The target is an HNH endonuclease from Leptospira, possibly just one domain of it.

Target sequence: MSKKVQTKKFTTKFIREKLEEQDFKCFLSGLPLEPFNTEASHRIPLGEKHRGKHEPENIVFIRKELKSLKRECSIEEIVSICKAIIKIHG

Starting minibinder: QEEFSEEEDMREISLELIVLLIERAIKRARRMSKAEIEEAFEEFLERAGGDEEVKRIIYKFRREVLQ

In silico complex, binder last:
């Protein structure tokens, strides 16, 4: 408790509230979040291209299988990729 | 003002996600038999693989639920 002010910016309360805000569904796909199929990701990717920040406001929870894609791409880029996939295979 | 590394933060969030999602799954499993609940925990342990920290969390919940 006493150290949360200095070192913890991702508290249990924050995580629980965020899960509830997402209705326990993946931020990207809307598919259910279950134990062991869920990962935390940055809504805006870190790095020079997208310049997302590592902070609570930039954390979302997604299905594990989407992690690699979300790490590299903005939501806009992911939507574009999904549209291309649907065009080919849909 | 020191912060944990990104990697450390994401690992801690991952562990807490596992805790909270298992907790929710258990609440939803009220209609499951004790045997079915035990089978679910065996699956959780199998999926945890060699991750001792995750296994410790699973054992803690198993003890609490089945006690």
């Amino acid at each position: 408790m006493s150290k949360k002010v200095q070192t913890k910016k991702f508290t249990t309360k924050f995580i629980r509230e965020k899960l509830e805000e997402q209705d326990f569904k993946c931020f990207l796909s809307g598919l259910p979040l279950e134990p062991f199929n869920t990962e935390a990701s940055h809504r805006i990717p870190l790095g020079e291209k997208h310049r997302g920040k590592h902070e609570p406001e930039n954390i979302v929870f997604i299905r594990k299988e989407l992690k690699s894609l979300k790490r590299e791409c903005s939501i806009e880029e992911i939507v574009s990729i999904c549209k291309a996939i649907i065009k080919i295979h849909g | 003002q020191e912060e944990f590394s990104e990697e450390e933060d994401m690992r801690e969030i991952s562990l807490e996600l596992i805790v909270l999602l298992i907790e929710r799954a258990i609440k939803r499993a009220r209609r499951m038999s004790k045997a079915e609940i035990e089978e679910a925990f065996e699956e959780f342990l199998e999926r945890a693989g060699g991750d001792e920290e995750v296994k410790r969390i699973i054992y803690k919940f198993r003890r609490e639920v089945l006690q």

All structures and effects described here were computed, and none has been confirmed by experiment.

The first trial, p.Glu6Arg/p.Glu12Ala/p.Arg28Asn, was predicted to be neutral. In the binder's first helix, Arg6 kept the glutamate's contacts with target Leu46 and His54 but lost His42. Binder Glu12 and Arg28 had only grazed the target, which may explain why they were dispensable. The starting design remained the current lead.

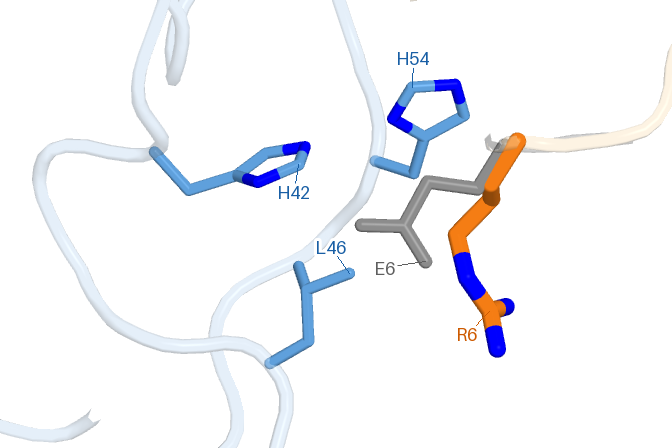
p.Glu6Arg near target His42, Leu46 and His54, with the old side chain gray, the new one orange and target residues blue. Throughout, dashed lines are the polar contacts of just the one model drawn; some don't hold up in repeat predictions, and the text doesn't count them.

With p.Glu16Ser, modelled binding was essentially unchanged. Binder Glu16 had hydrogen-bonded to target Thr12 and rested against Ile15, whereas the shorter serine scarcely reached either. That hydrogen bond apparently contributed little.

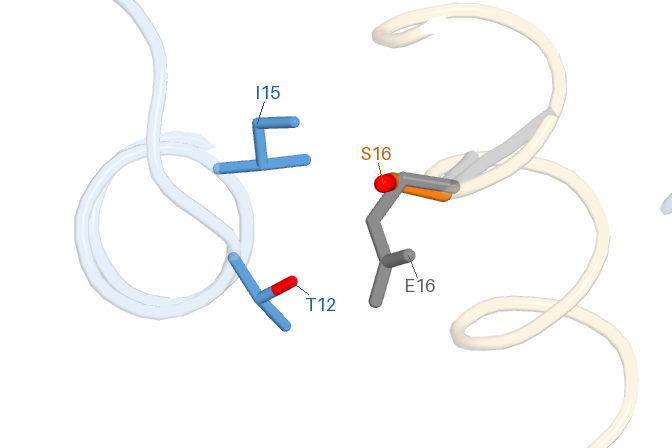
p.Glu16Ser beside target Thr12 and Ile15.

p.Phe4Asn/p.Leu17Lys/p.Leu21Val was predicted to impair binding, and the binder could no longer be placed reliably. Its Phe4 had made no stable contact, but Leu17 and Leu21 had covered a largely hydrophobic target surface including Ile15, Leu19, Phe24, Leu33 and Phe61. Burying a charge or shortening a side chain there could each be costly.

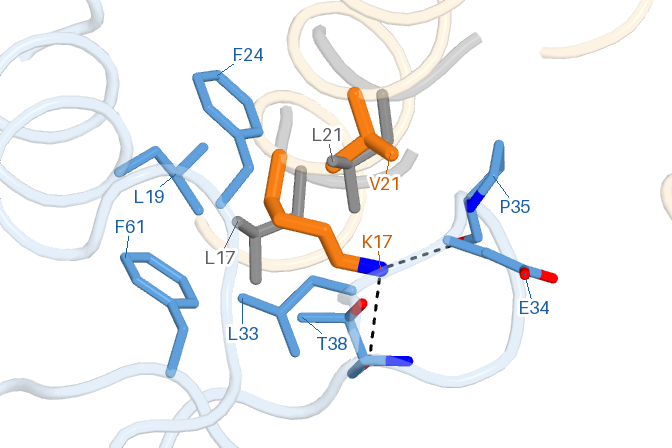
p.Leu17Lys and p.Leu21Val among target Leu19, Phe24, Leu33, Pro35 and Phe61.

The modelled interaction got weaker with p.Ile13Phe/p.Ile22Phe, leaving the binder's position uncertain. Binder Ile13 had nestled among target Phe10, Ile15, Ala40 and Phe61, and Ile22 had leaned on target Pro35. Phenylalanine is also hydrophobic, so size or shape was the likelier problem at one or both sites.

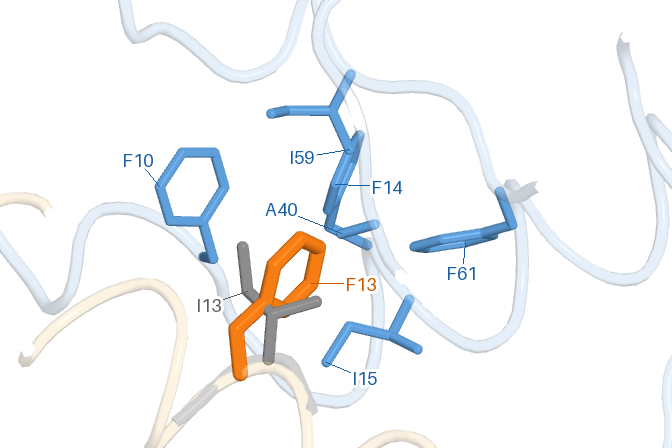
p.Ile13Phe among target Phe10, Ile15, Ala40, Ile59 and Phe61.

Next, p.Ile22Gln/p.Arg24Pro was predicted to be strongly deleterious. No dependable complex emerged to show what became of the original contacts with target Pro35 and Phe24. Proline lacks the backbone hydrogen-bond donor a helix needs and may have distorted the first helix, though polar Gln22 could share the blame.

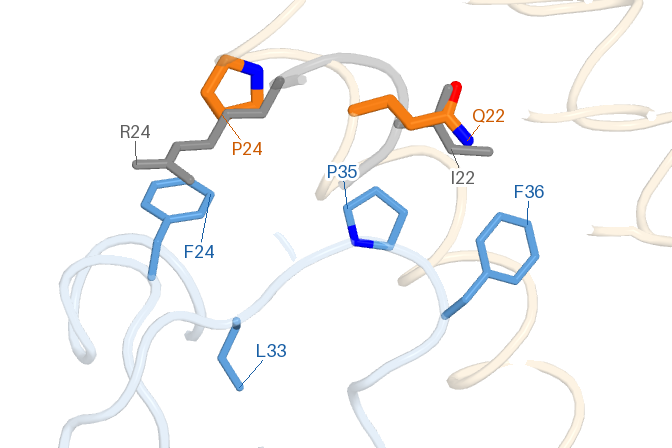
p.Ile22Gln and p.Arg24Pro near target Phe24, Leu33, Pro35 and Phe36.

p.Glu6Met was predicted to be neutral. Like arginine before it, methionine touched target Leu46 and His54 but not His42. With acidic, basic and nonpolar residues all tolerated, a long side chain seemed sufficient at binder position 6, whatever its charge.

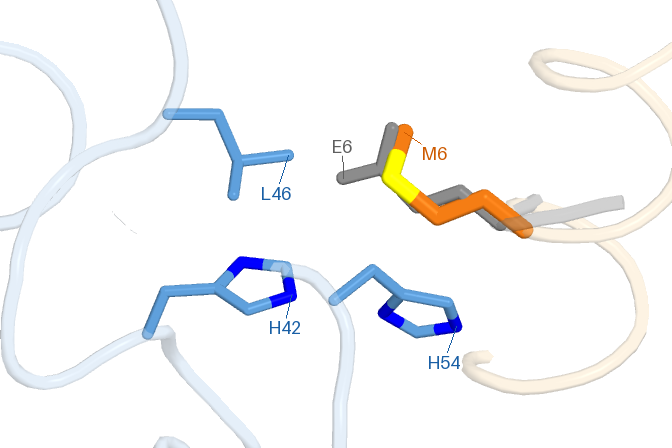
p.Glu6Met beside target His42, Leu46 and His54.

The trial of p.Glu2Ala/p.Ile22Glu/p.Val54Met weakened the modelled interaction and gave no trustworthy arrangement. Binder Glu2 had merely brushed target Gln6, while Ile22 and the third helix's Val54 had met target Pro35 and Phe36, respectively. Charge or extra length may have suited that nonpolar loop poorly.

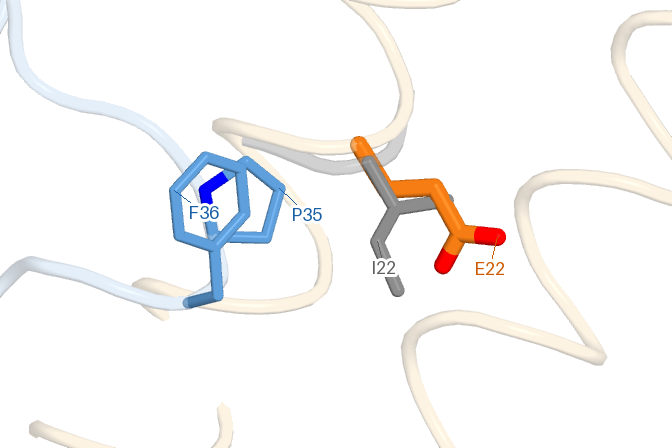
p.Ile22Glu next to target Pro35 and Phe36.

Predicted binding held steady with p.Glu3Ile. In the binder's N-terminal loop, neither residue made lasting contact with the target, so the added hydrophobic surface presumably had nothing to pack against.

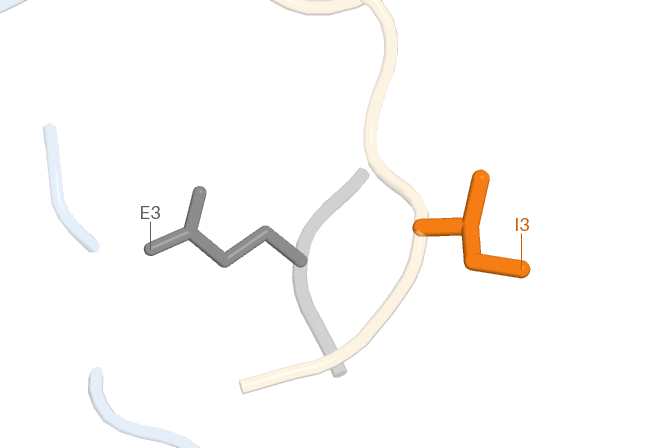
p.Glu3Ile, with the old binder laid onto the new pose and no target residue close enough to draw.

p.Glu16Thr/p.Phe44Leu was also predicted to be neutral. Binder Thr16 lay against target Thr12 and Ile15 without the hydrogen bond, again suggesting it was optional. In the second helix, Leu44 lost the phenylalanine's contact with target Pro35 but still met Phe36. The starting design was still the current lead.

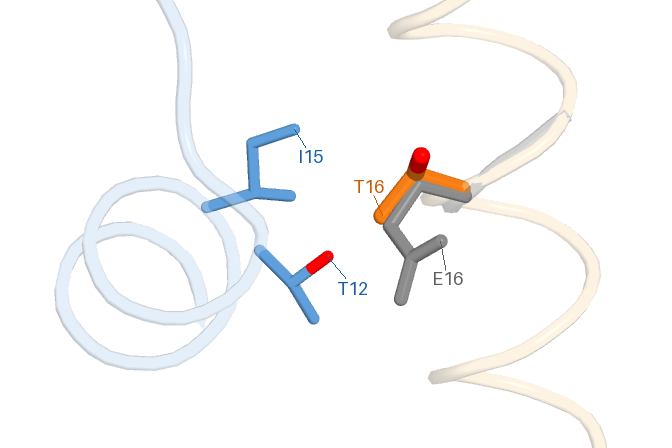
p.Glu16Thr beside target Thr12 and Ile15.

For p.Glu16Asp/p.Leu21Lys/p.Arg24Leu, the prediction was deleterious, with no well-defined binding mode. Binder position 16 had tolerated shorter residues, so suspicion fell more on Lys21, which put a charge where leucine had fitted among target Leu19, Phe24, Leu33 and Pro35. The other two changes could not be excluded.

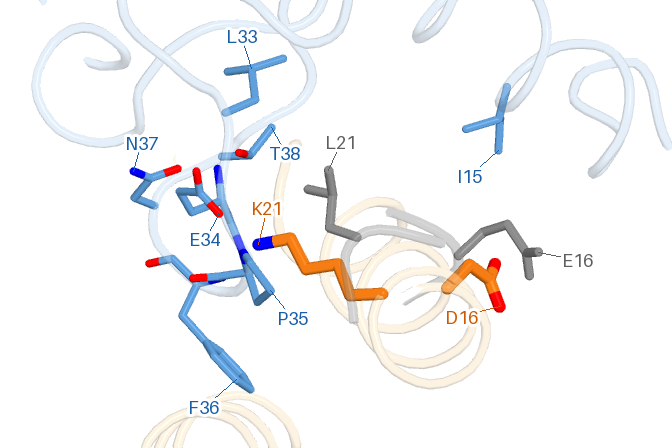
p.Leu21Lys and p.Glu16Asp near target Ile15 and the stretch from Leu33 to Thr38, with the variant laid onto the earlier design's pose.

p.Ser14Gln was predicted to improve binding. Binder Ser14 had made no consistent contact, but the longer glutamine reached a target strand, hydrogen-bonding to the backbone of Thr38 and lying against Glu39. An amide suits exposed backbone groups, which plausibly outweighed lost contacts with target Ser41 and Ala40. This variant became the current lead.

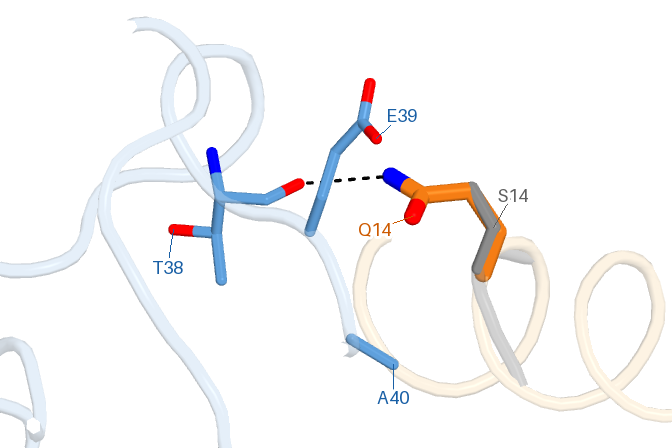
p.Ser14Gln alongside target Thr38, Glu39 and Ala40.

Applied to that design, p.Phe4Thr/p.Ile13Glu/p.Arg47Met made the modelled interaction much weaker and its geometry unreliable. Glu13 brought a charge to where isoleucine had met target Phe10 and Ile15. Met47 could not reproduce the arginine's hydrogen bond to the backbone of target Phe36. Either seemed a likelier cause than replacing the binder's peripheral Phe4.

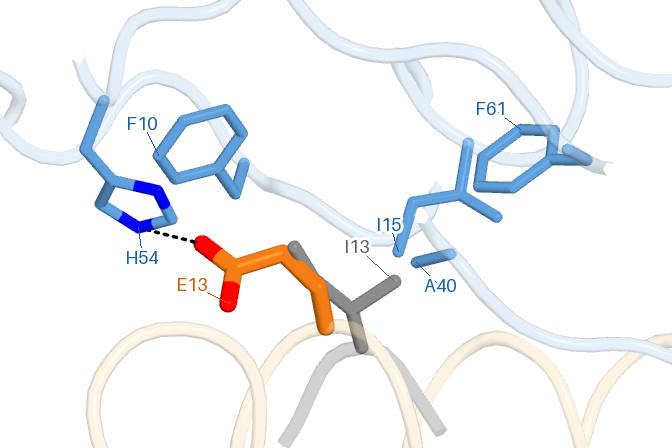
p.Ile13Glu among target Phe10, Ile15, Ala40, His54 and Phe61.

p.Glu36Ala/p.Ile37Leu was predicted to be beneficial and joined Gln14 in the current lead. Neither position, both in the binder's second helix, steadily touched the target before or after, and binder Arg47 even lost its hydrogen bond. Alanine and leucine both favor helices, but the contacts did not explain the gain.

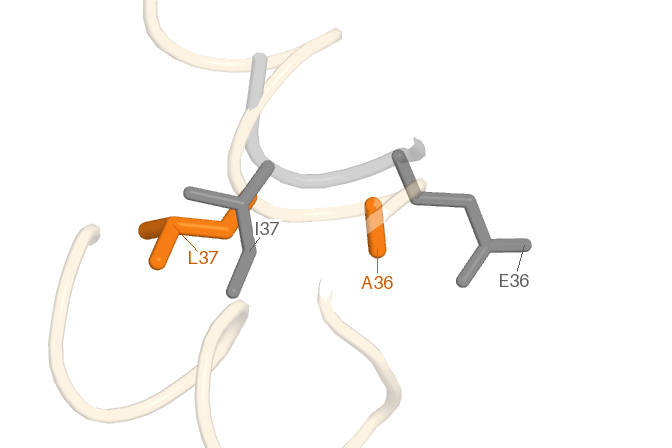
p.Glu36Ala and p.Ile37Leu, with no target residue close enough to draw.

p.Leu21Tyr/p.Ala48Tyr was predicted to impair binding severely, and no convincing placement was found. Binder Leu21 had been surrounded by target residues from Leu19 to Thr38, and little Ala48 had sat against target Phe36. Either site may have lacked room for a large ring.

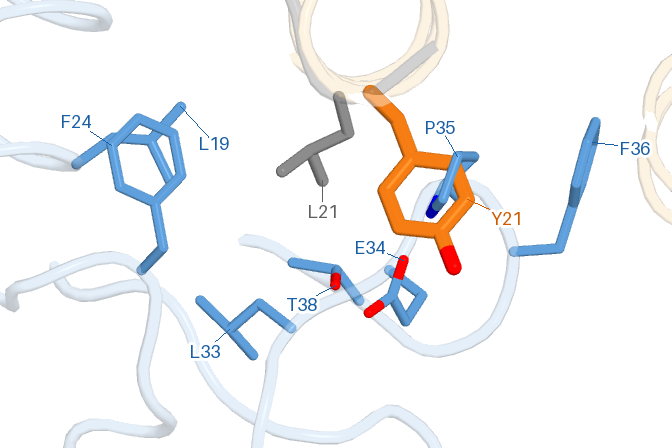
p.Leu21Tyr among target Leu19, Phe24, Leu33, Pro35 and Phe36, with the variant laid onto the earlier design's pose.

With p.Glu2Arg/p.Ser33Arg, the modelled interaction became far weaker. Both binder loop positions stayed clear of the target, and binder Leu17, Ile18 and Leu20 actually gained contacts, so the interface offered no explanation. The current lead was kept.

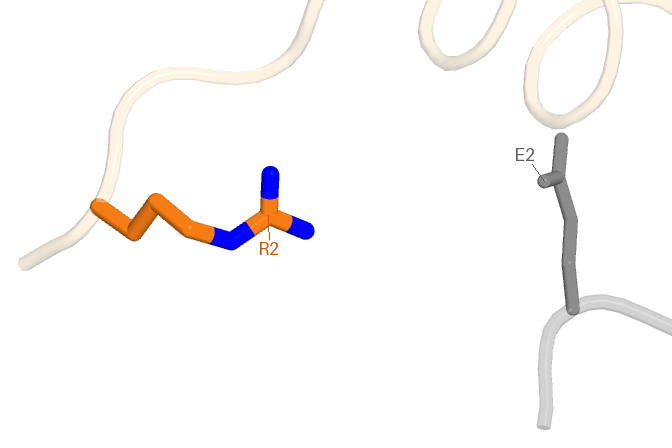
p.Glu2Arg, with the old binder laid onto the new pose and no target residue close enough to draw.

p.Glu2Arg/p.Glu6Arg/p.Leu17Trp was predicted to improve binding. Binder Trp17 gave up the leucine's contacts with target Ile15 and Leu19, kept Ala40 and Phe61, added Thr38 and Glu39, and hydrogen-bonded to the backbone of Pro35. Tryptophan offers a broad nonpolar face plus a ring NH donor, making it a plausible, though not isolated, source of the gain. Binder Arg2 only skimmed target Gln6, Arg6 behaved as before, and Gln14 lost its hydrogen bond. All three changes were kept.

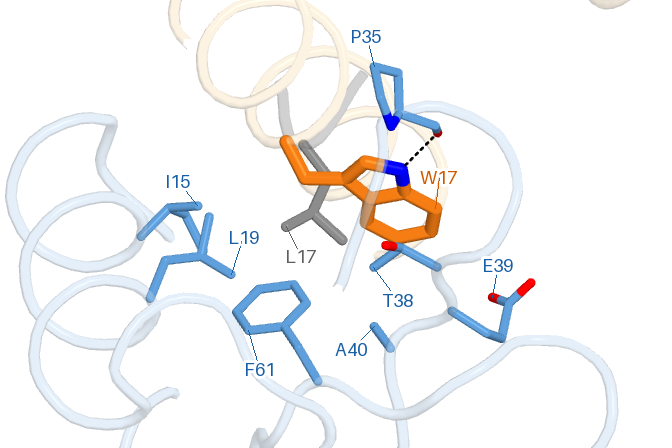
p.Leu17Trp among target Ile15, Leu19, Pro35, Thr38, Glu39, Ala40 and Phe61.

The best design overall carried p.Glu2Arg/p.Glu6Arg/p.Ser14Gln/p.Leu17Trp/p.Glu36Ala/p.Ile37Leu. It was predicted to bind far better than the start, with a confidently modelled interface.

Final sequence: QREFSREEDMREIQLEWIVLLIERAIKRARRMSKAALEEAFEEFLERAGGDEEVKRIIYKFRREVLQ

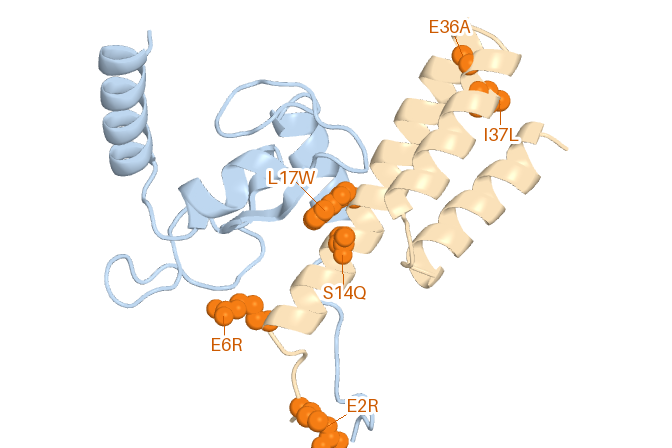
The final complex, with the target pale blue, the binder pale orange and side chains that differ from the start as orange spheres.

For this target, the predictions favor a helix presenting a well-fitted hydrophobic face: binder Met10 and Ile13 toward target Ile59 and Phe61, Trp17 along the strand at Thr38 to Ala40, and Leu20 and Leu21 around Leu19. Binder Ile18, Ile22, Phe44, Ala48 and Val54 supply nonpolar cover for target Pro35 and Phe36. Side chains that can hydrogen-bond to target backbone appear useful, as with Trp17 and Gln14, although the latter's bond did not persist. Binder positions 6 and 16 allow more freedom.

The predictions argue against charge at binder positions 13, 17, 21 and 22, aromatic bulk at 13, 21, 22 and 48, and proline within the first helix. Each of these warnings rests on changes made in combination, so none is established alone.